A phenylalanine on a loop, flanked by a helix bearing glutamates, marked the binding site on this BLUF domain-containing protein from Sphingomonadales.

The target sequence was: MTLQRLFYTSRIIDDDEVRGSTIARRIAEASAQRNAECGITGSLAYIDGHFIQVLEGEMYPLEDTFERICNDFRHREMKLIDYQAVPARLFPHWHMACITEQDEGLEGRGSSLSEIRLLSTLNVREALTAMLTLVDEAEAQALAA

The starting minibinder, 63 residues long, was: DEVEPLDDQDYLRMFRAFRSYLRKNGLYGPDDPESRRNFLKSLASFADFFRDKNPEFFKIFML

Predicted complex (target, then binder):
């Protein structure tokens, strides 16, 4: 069993900022159902008209999932940033965590999401670390509620 | 005089044929990580190319 991680970015079609965040949450919810059935974990971030998504799982389920995502014409300009074998999951508790600007606006997290998008082109490891930090903060916040 | 636009099912058939072509020609494989990445990049490029050339006719949503 070889665990893989897939990291891609894309741009939403016909977005306004409020509608895009709502779409991202709906995608994450639908993805979580499918991912649970396939042993996939991950996170989806939405900022400034862009999706940034990490998926973790076995090779064939991941590739099948990526093909479905390619054929989702609610977005375009898909860029595969990274796809490699990894020793452990970054998001083991999430079949699809969701991070949007709504989640970020309370503590200046807008700069953190913008930083993730920039880092996705420059330093994948730092982008993944930043995404994990936001997911962990969201999880901690939900447990405190 | 009817225009016969590429519908979603015609597109999916072409996408699957392209995927099969890539697999048959060794453009993916577990023993070569770069070939595997290139395989996925090729699939994404196929979808983007058709979307850019046929934006009016593509309403495929794969939730």

The binder's second helix ran from the target's Y83 and L80, past F66 and C70, to that phenylalanine, F73, while its first helix met the target's E67 and N71. All structures and binding outcomes here were predicted, and none was tested by experiment. Each step mutated the parent sequence, meaning the best binder up to that point.

The first step was A44V, in the second helix, where alanine rested on the target's F66. With valine in place, the target was predicted to be engaged less well than by the parent sequence. Valine kept F66 and reached the target's M78, but binder L63 lost a backbone hydrogen bond. The branched side chain may have disturbed the helix's seating.

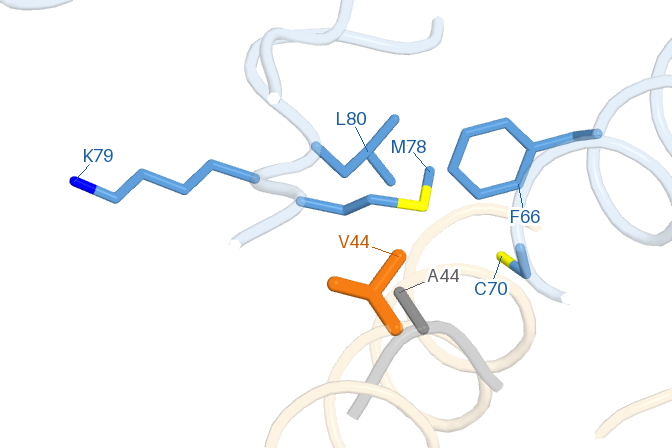
A44V beside target F66, C70 and M78, with the old side chain gray, the new one orange and target residues blue. Only one of the repeated predictions is pictured each time, with dashes for its possible hydrogen bonds; the text goes by what most predictions agree on, which may be fewer bonds.

Next came F58I, late in the second helix, where phenylalanine lay against the target's F73. The modelled complex was likely tighter, and the mutation was kept. Isoleucine only grazed F73, but binder F57 now met that ring and binder L63 reached the target's I69. Perhaps the smaller residue let its neighbours settle closer.

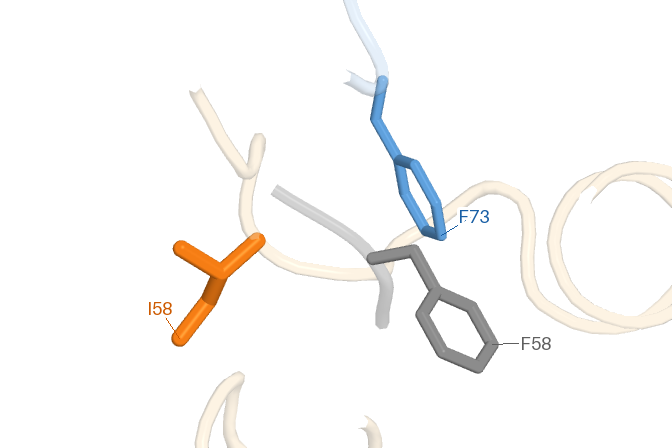
F58I beside target F73.

R19N and R36V came together. R19, in the first helix, had formed a salt bridge with the target's E67, and R36, in the second, had leaned on its M59 and Y83. Given both mutations, expected binding was greatly diminished. No reliable bound arrangement emerged. Losing either long, charged side chain could have been responsible.

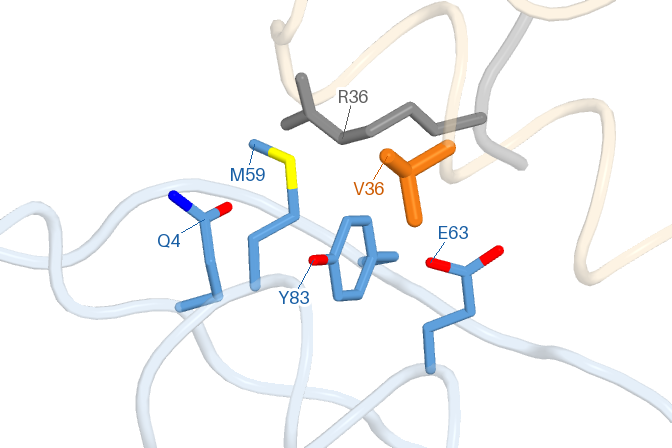
R36V near target Q4, M59, E63 and Y83.

L40A shortened a second-helix leucine nestled among the target's E63, F66, L80 and Y83. The binder ended up with far worse predicted binding and could not be placed with confidence. Alanine probably left this largely hydrophobic hollow unfilled.

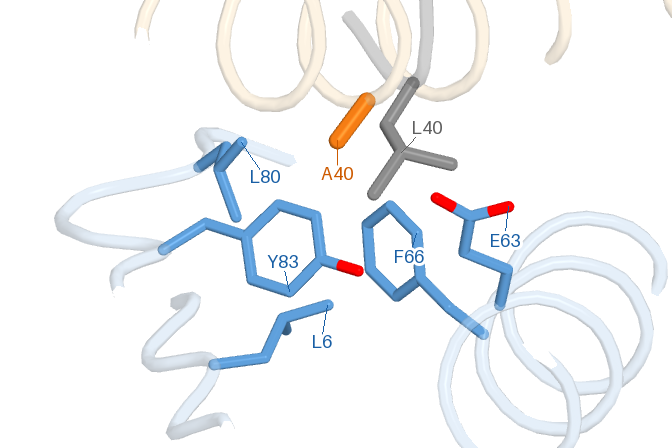
L40A among target L6, E63, F66, L80 and Y83.

R37I was paired with P55I, both in the second helix. R37 had touched the target's L80 and Y83 and hydrogen-bonded to the Y83 backbone, while P55 had no lasting contact. The pair amounted to a large downgrade in predicted binding. With the docking uncertain, there were no contacts to explain why.

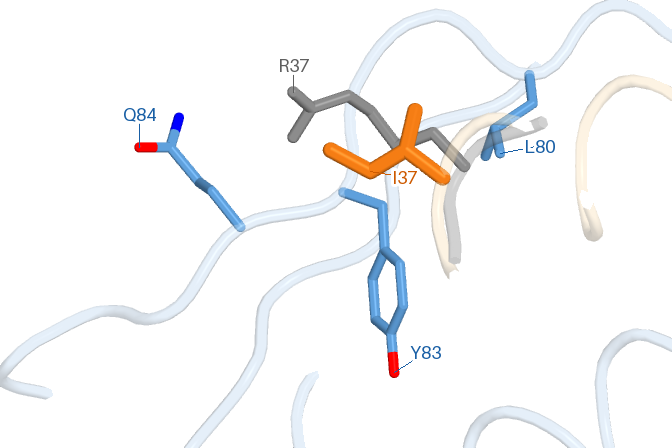
R37I near target L80, Y83 and Q84.

A44R returned to the alanine resting on the target's F66. Versus the parent sequence, it was computed to bind far worse, and no dependable complex formed. Since valine had also lost ground, this position probably had little room to spare, least of all for a long, charged residue.

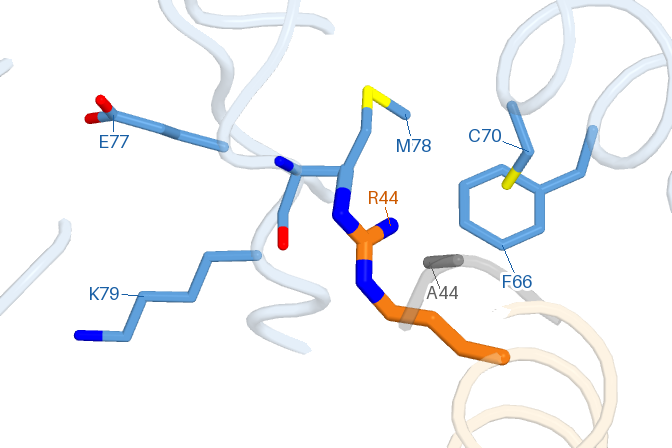
A44R near target F66, C70, E77 and M78.

F39L and F50D replaced two second-helix phenylalanines, the former just brushing the target's E67 and the latter lying on its F73. With both in place, predicted engagement was far poorer, and the binder's position was unresolved. A carboxylate beside F73 seemed unfavorable, though either mutation might have unsettled the binder's own fold.

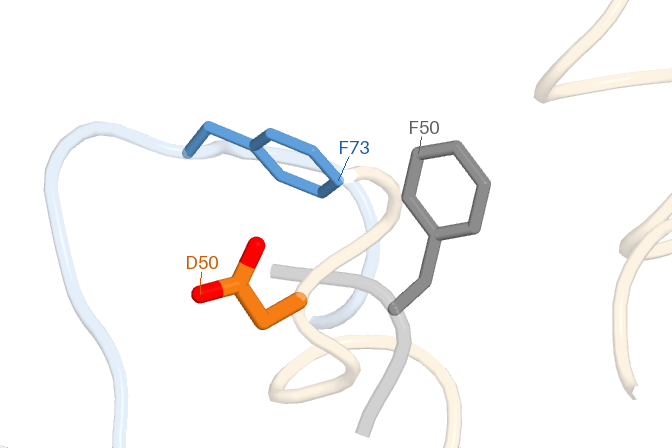
F50D beside target F73, with the variant laid onto the earlier design's pose.

A47Y enlarged the second-helix alanine that sat on the target's C70. The modelled complex was likely looser. Tyrosine hydrogen-bonded to the target's E67 and touched C70 and N71, but the binder shifted, and its Y11 lost hold of N71 and F73. The ring apparently made room for itself at the expense of existing contacts.

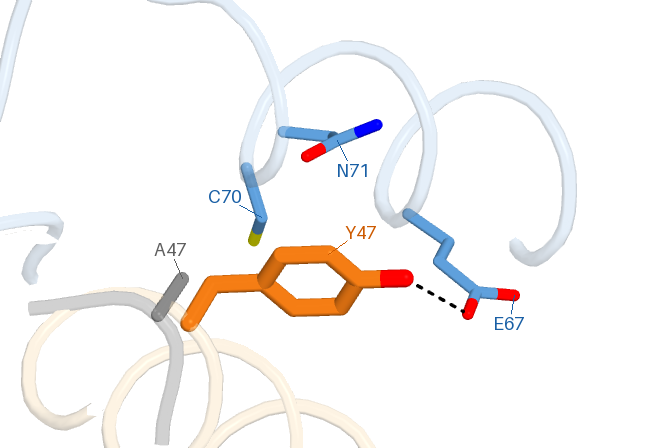
A47Y against target E67, C70 and N71.

The next step combined D8I and R51K. D8, in the first helix, had no regular partner. R51, in the second, hydrogen-bonded to the backbone of the target's C70 and H75 and lay along F73, H75 and R76. Given this pair, binding was expected to improve, and both entered the parent sequence. Lysine kept those contacts and also bonded to the target's D72 backbone, while I8 found no steady partner. A compact ammonium group may have suited this cluster of carbonyls, but neither mutation was tested alone.

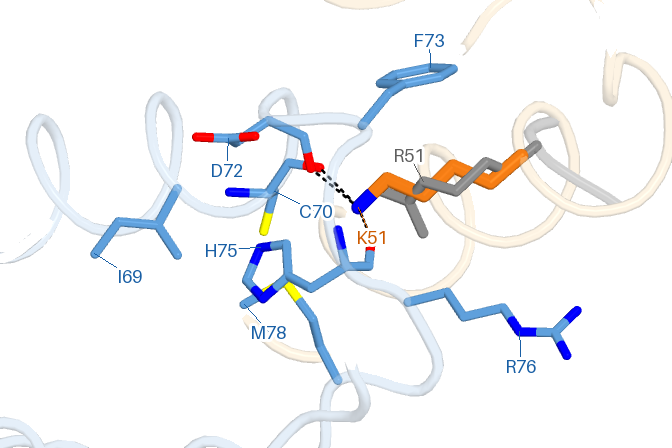
R51K among target C70, D72, F73, H75 and R76.

P55I was then tried by itself, replacing the second-helix proline that made no steady contact. The binder ended up with better predicted binding, and the mutation was carried forward. Isoleucine settled against the target's I13 and R76, and binder I8 and F50 came onto F73. Added nonpolar surface and a more regular helix could both have helped.

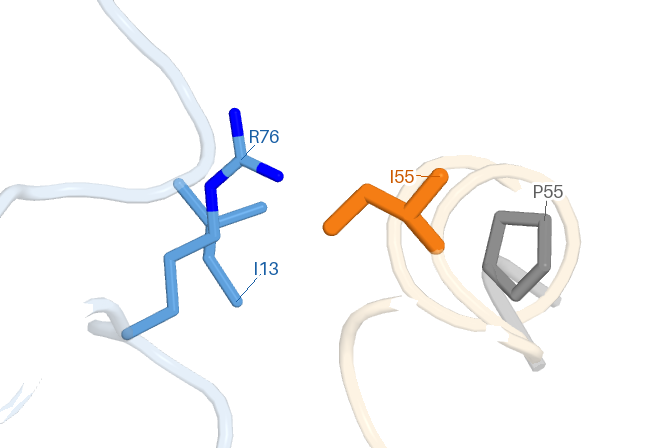
P55I beside target I13 and R76.

V3L altered the binder's N-terminal loop, where valine made no persistent contact. It amounted to a neutral mutation for predicted binding and was not kept. Leucine likewise stayed clear, presumably too distant to matter.

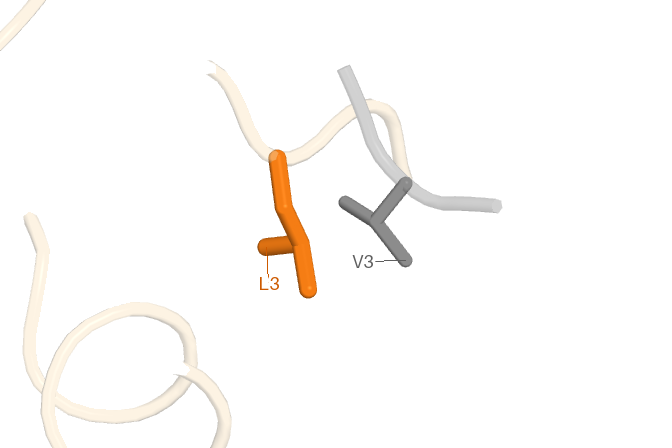
V3L, with no target residue close enough to draw.

S20D put a charge on the first helix, at a serine with no stable partner. Versus the parent sequence, it was computed to bind about equally well, and serine stayed. Aspartate also remained off the target, which probably explained the tolerance, despite small contact gains elsewhere.

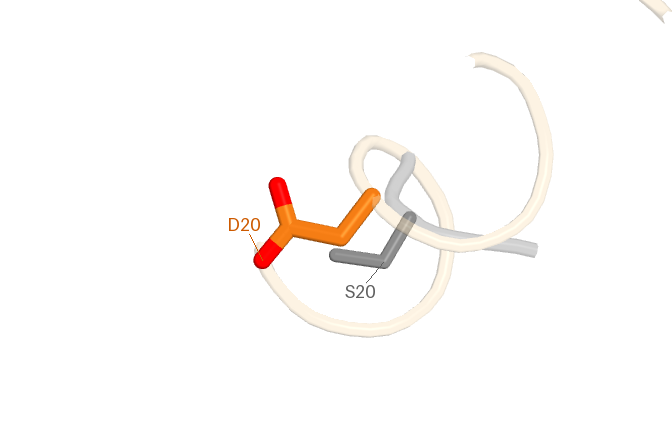
S20D, with no target residue near enough to show.

R37I came back alone, removing the arginine that touched the target's L80 and Y83 and bonded to the Y83 backbone. With it in place, the modelled target was engaged about as well as before, and the parent sequence stood. Isoleucine retained only the packing on Y83, while binder R36 gained a possibly compensating salt bridge to the target's E63. I37 and I55 were thus tolerated together here, suggesting that their earlier failure depended on a background lacking D8I and R51K.

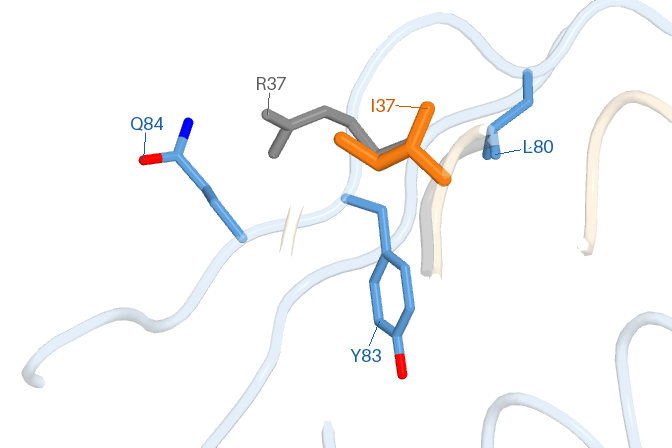
R37I beside target L80, Y83 and Q84.

F39L was also tried singly, at the phenylalanine that skimmed the target's E67. The predicted complex was likely no different, and the mutation was left out. Leucine made no lasting contact. This pointed to F50D as the likelier culprit in the earlier pair, although the parent sequence had since changed.

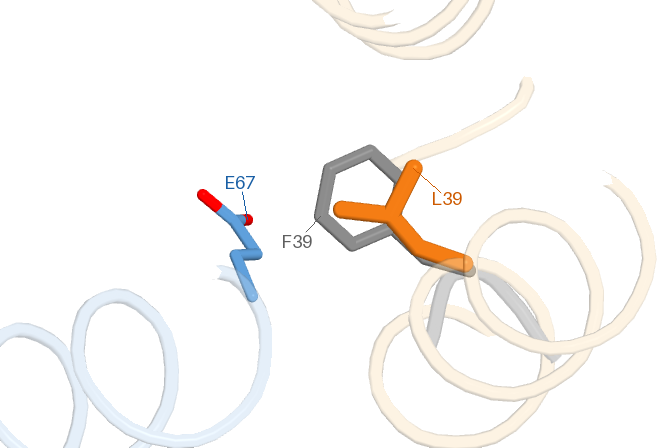
F39L near target E67.

L43K replaced a second-helix leucine lying against the target's E67. Given lysine there, expected binding was sharply diminished, and no trustworthy placement emerged. Despite the nearby glutamate, the position probably needed nonpolar packing, and burying a charge may have cost more than any salt bridge could repay.

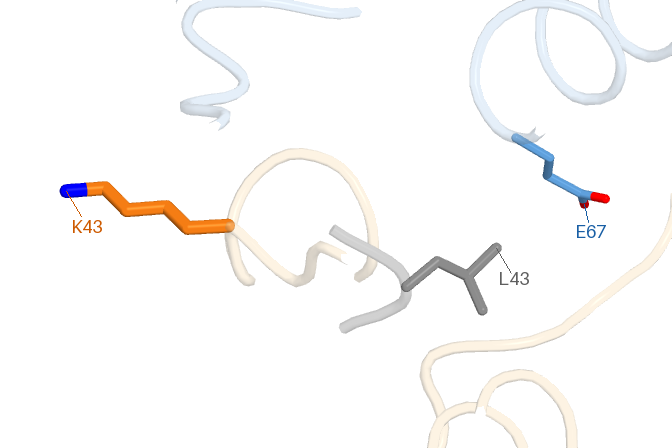
L43K near target E67, with the variant laid onto the earlier design's pose.

R19D reversed the charge of the first-helix arginine paired with the target's E67. The binder ended up with much worse predicted binding. Aspartate made no steady contact, and although binder R16 took over the salt bridge, Y11 came away from the target's N71 and F73. Repulsion may have displaced the helix, and the earlier R19N pair was also consistent with a need for arginine here.

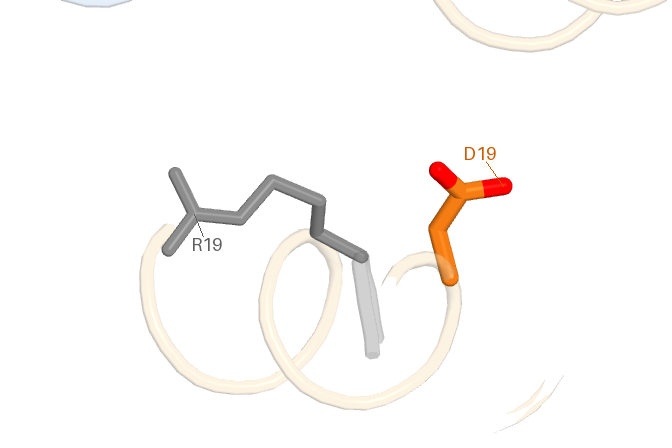
R19D, with the old binder laid onto the new pose and no target residue close enough to draw.

Y11M removed the first-helix tyrosine that hydrogen-bonded to the target's N71 and pressed against N71 and F73. It amounted to a large downgrade in computed binding. Methionine held none of these contacts, and binder F15 lost the target's E67 and N71. The ring and its hydroxyl likely anchored this helix.

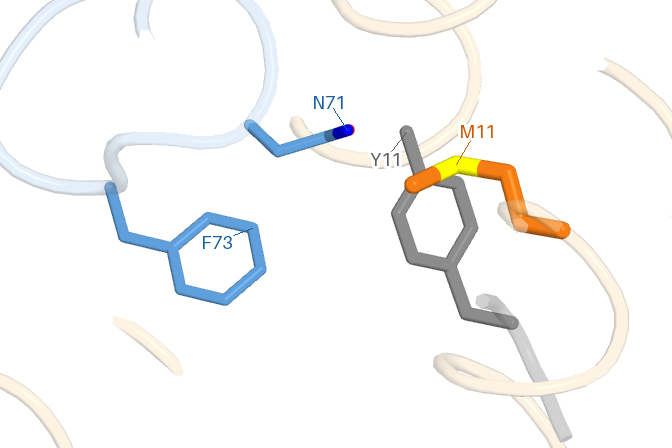
Y11M near target N71 and F73.

L63I changed the binder's C-terminal residue, which lay on the target's I13, D14 and R74. Versus the parent sequence, it was predicted to bind about equally well, and it was not adopted. Isoleucine touched the same residues, so the branching seemed to matter little.

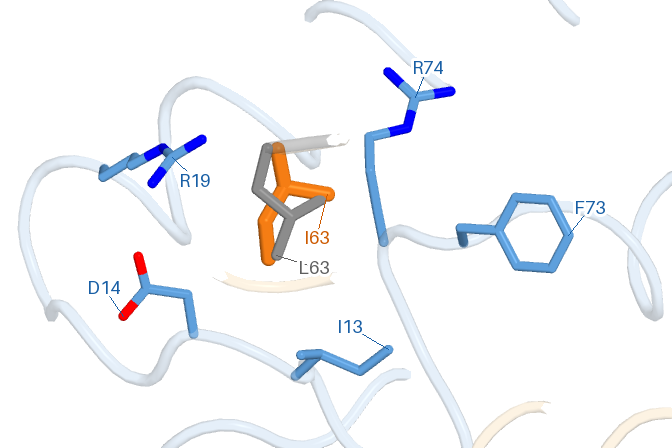
L63I near target I13, D14, F73 and R74.

The best design overall carried D8I, R51K, P55I and F58I, and was predicted to bind far better than the start, with a confidently modelled interface.

Its sequence was: DEVEPLDIQDYLRMFRAFRSYLRKNGLYGPDDPESRRNFLKSLASFADFFKDKNIEFIKIFML

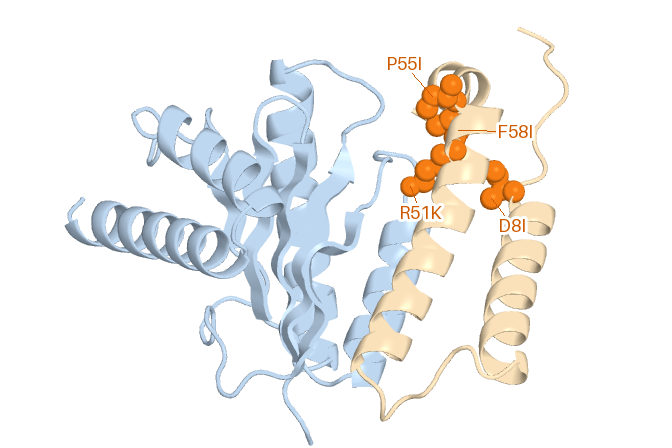
The whole final complex, with the target pale blue, the binder pale orange and side chains that differ from the start as orange spheres.

Taken together, the predictions favored a second helix with a substantial hydrophobic residue, L40, between the target's F66, L80 and Y83, a nonpolar L43, and small alanines at 44 and 47. On the first helix they favored Y11 against the target's N71 and F73, and a positive R19 opposite its E67. Around the target's F73 and I13 they preferred nonpolar side chains, namely I55, I58 and probably F50. K51, which arrived together with I8, supplied hydrogen bonds to the target's backbone nearby. Binder positions 3, 20, 37, 39 and 63 tolerated the single mutations tried. The changes to avoid were bulk at 44 or 47, a shortened side chain at 40, a charge at 43 and probably 50, and the loss of Y11 or R19.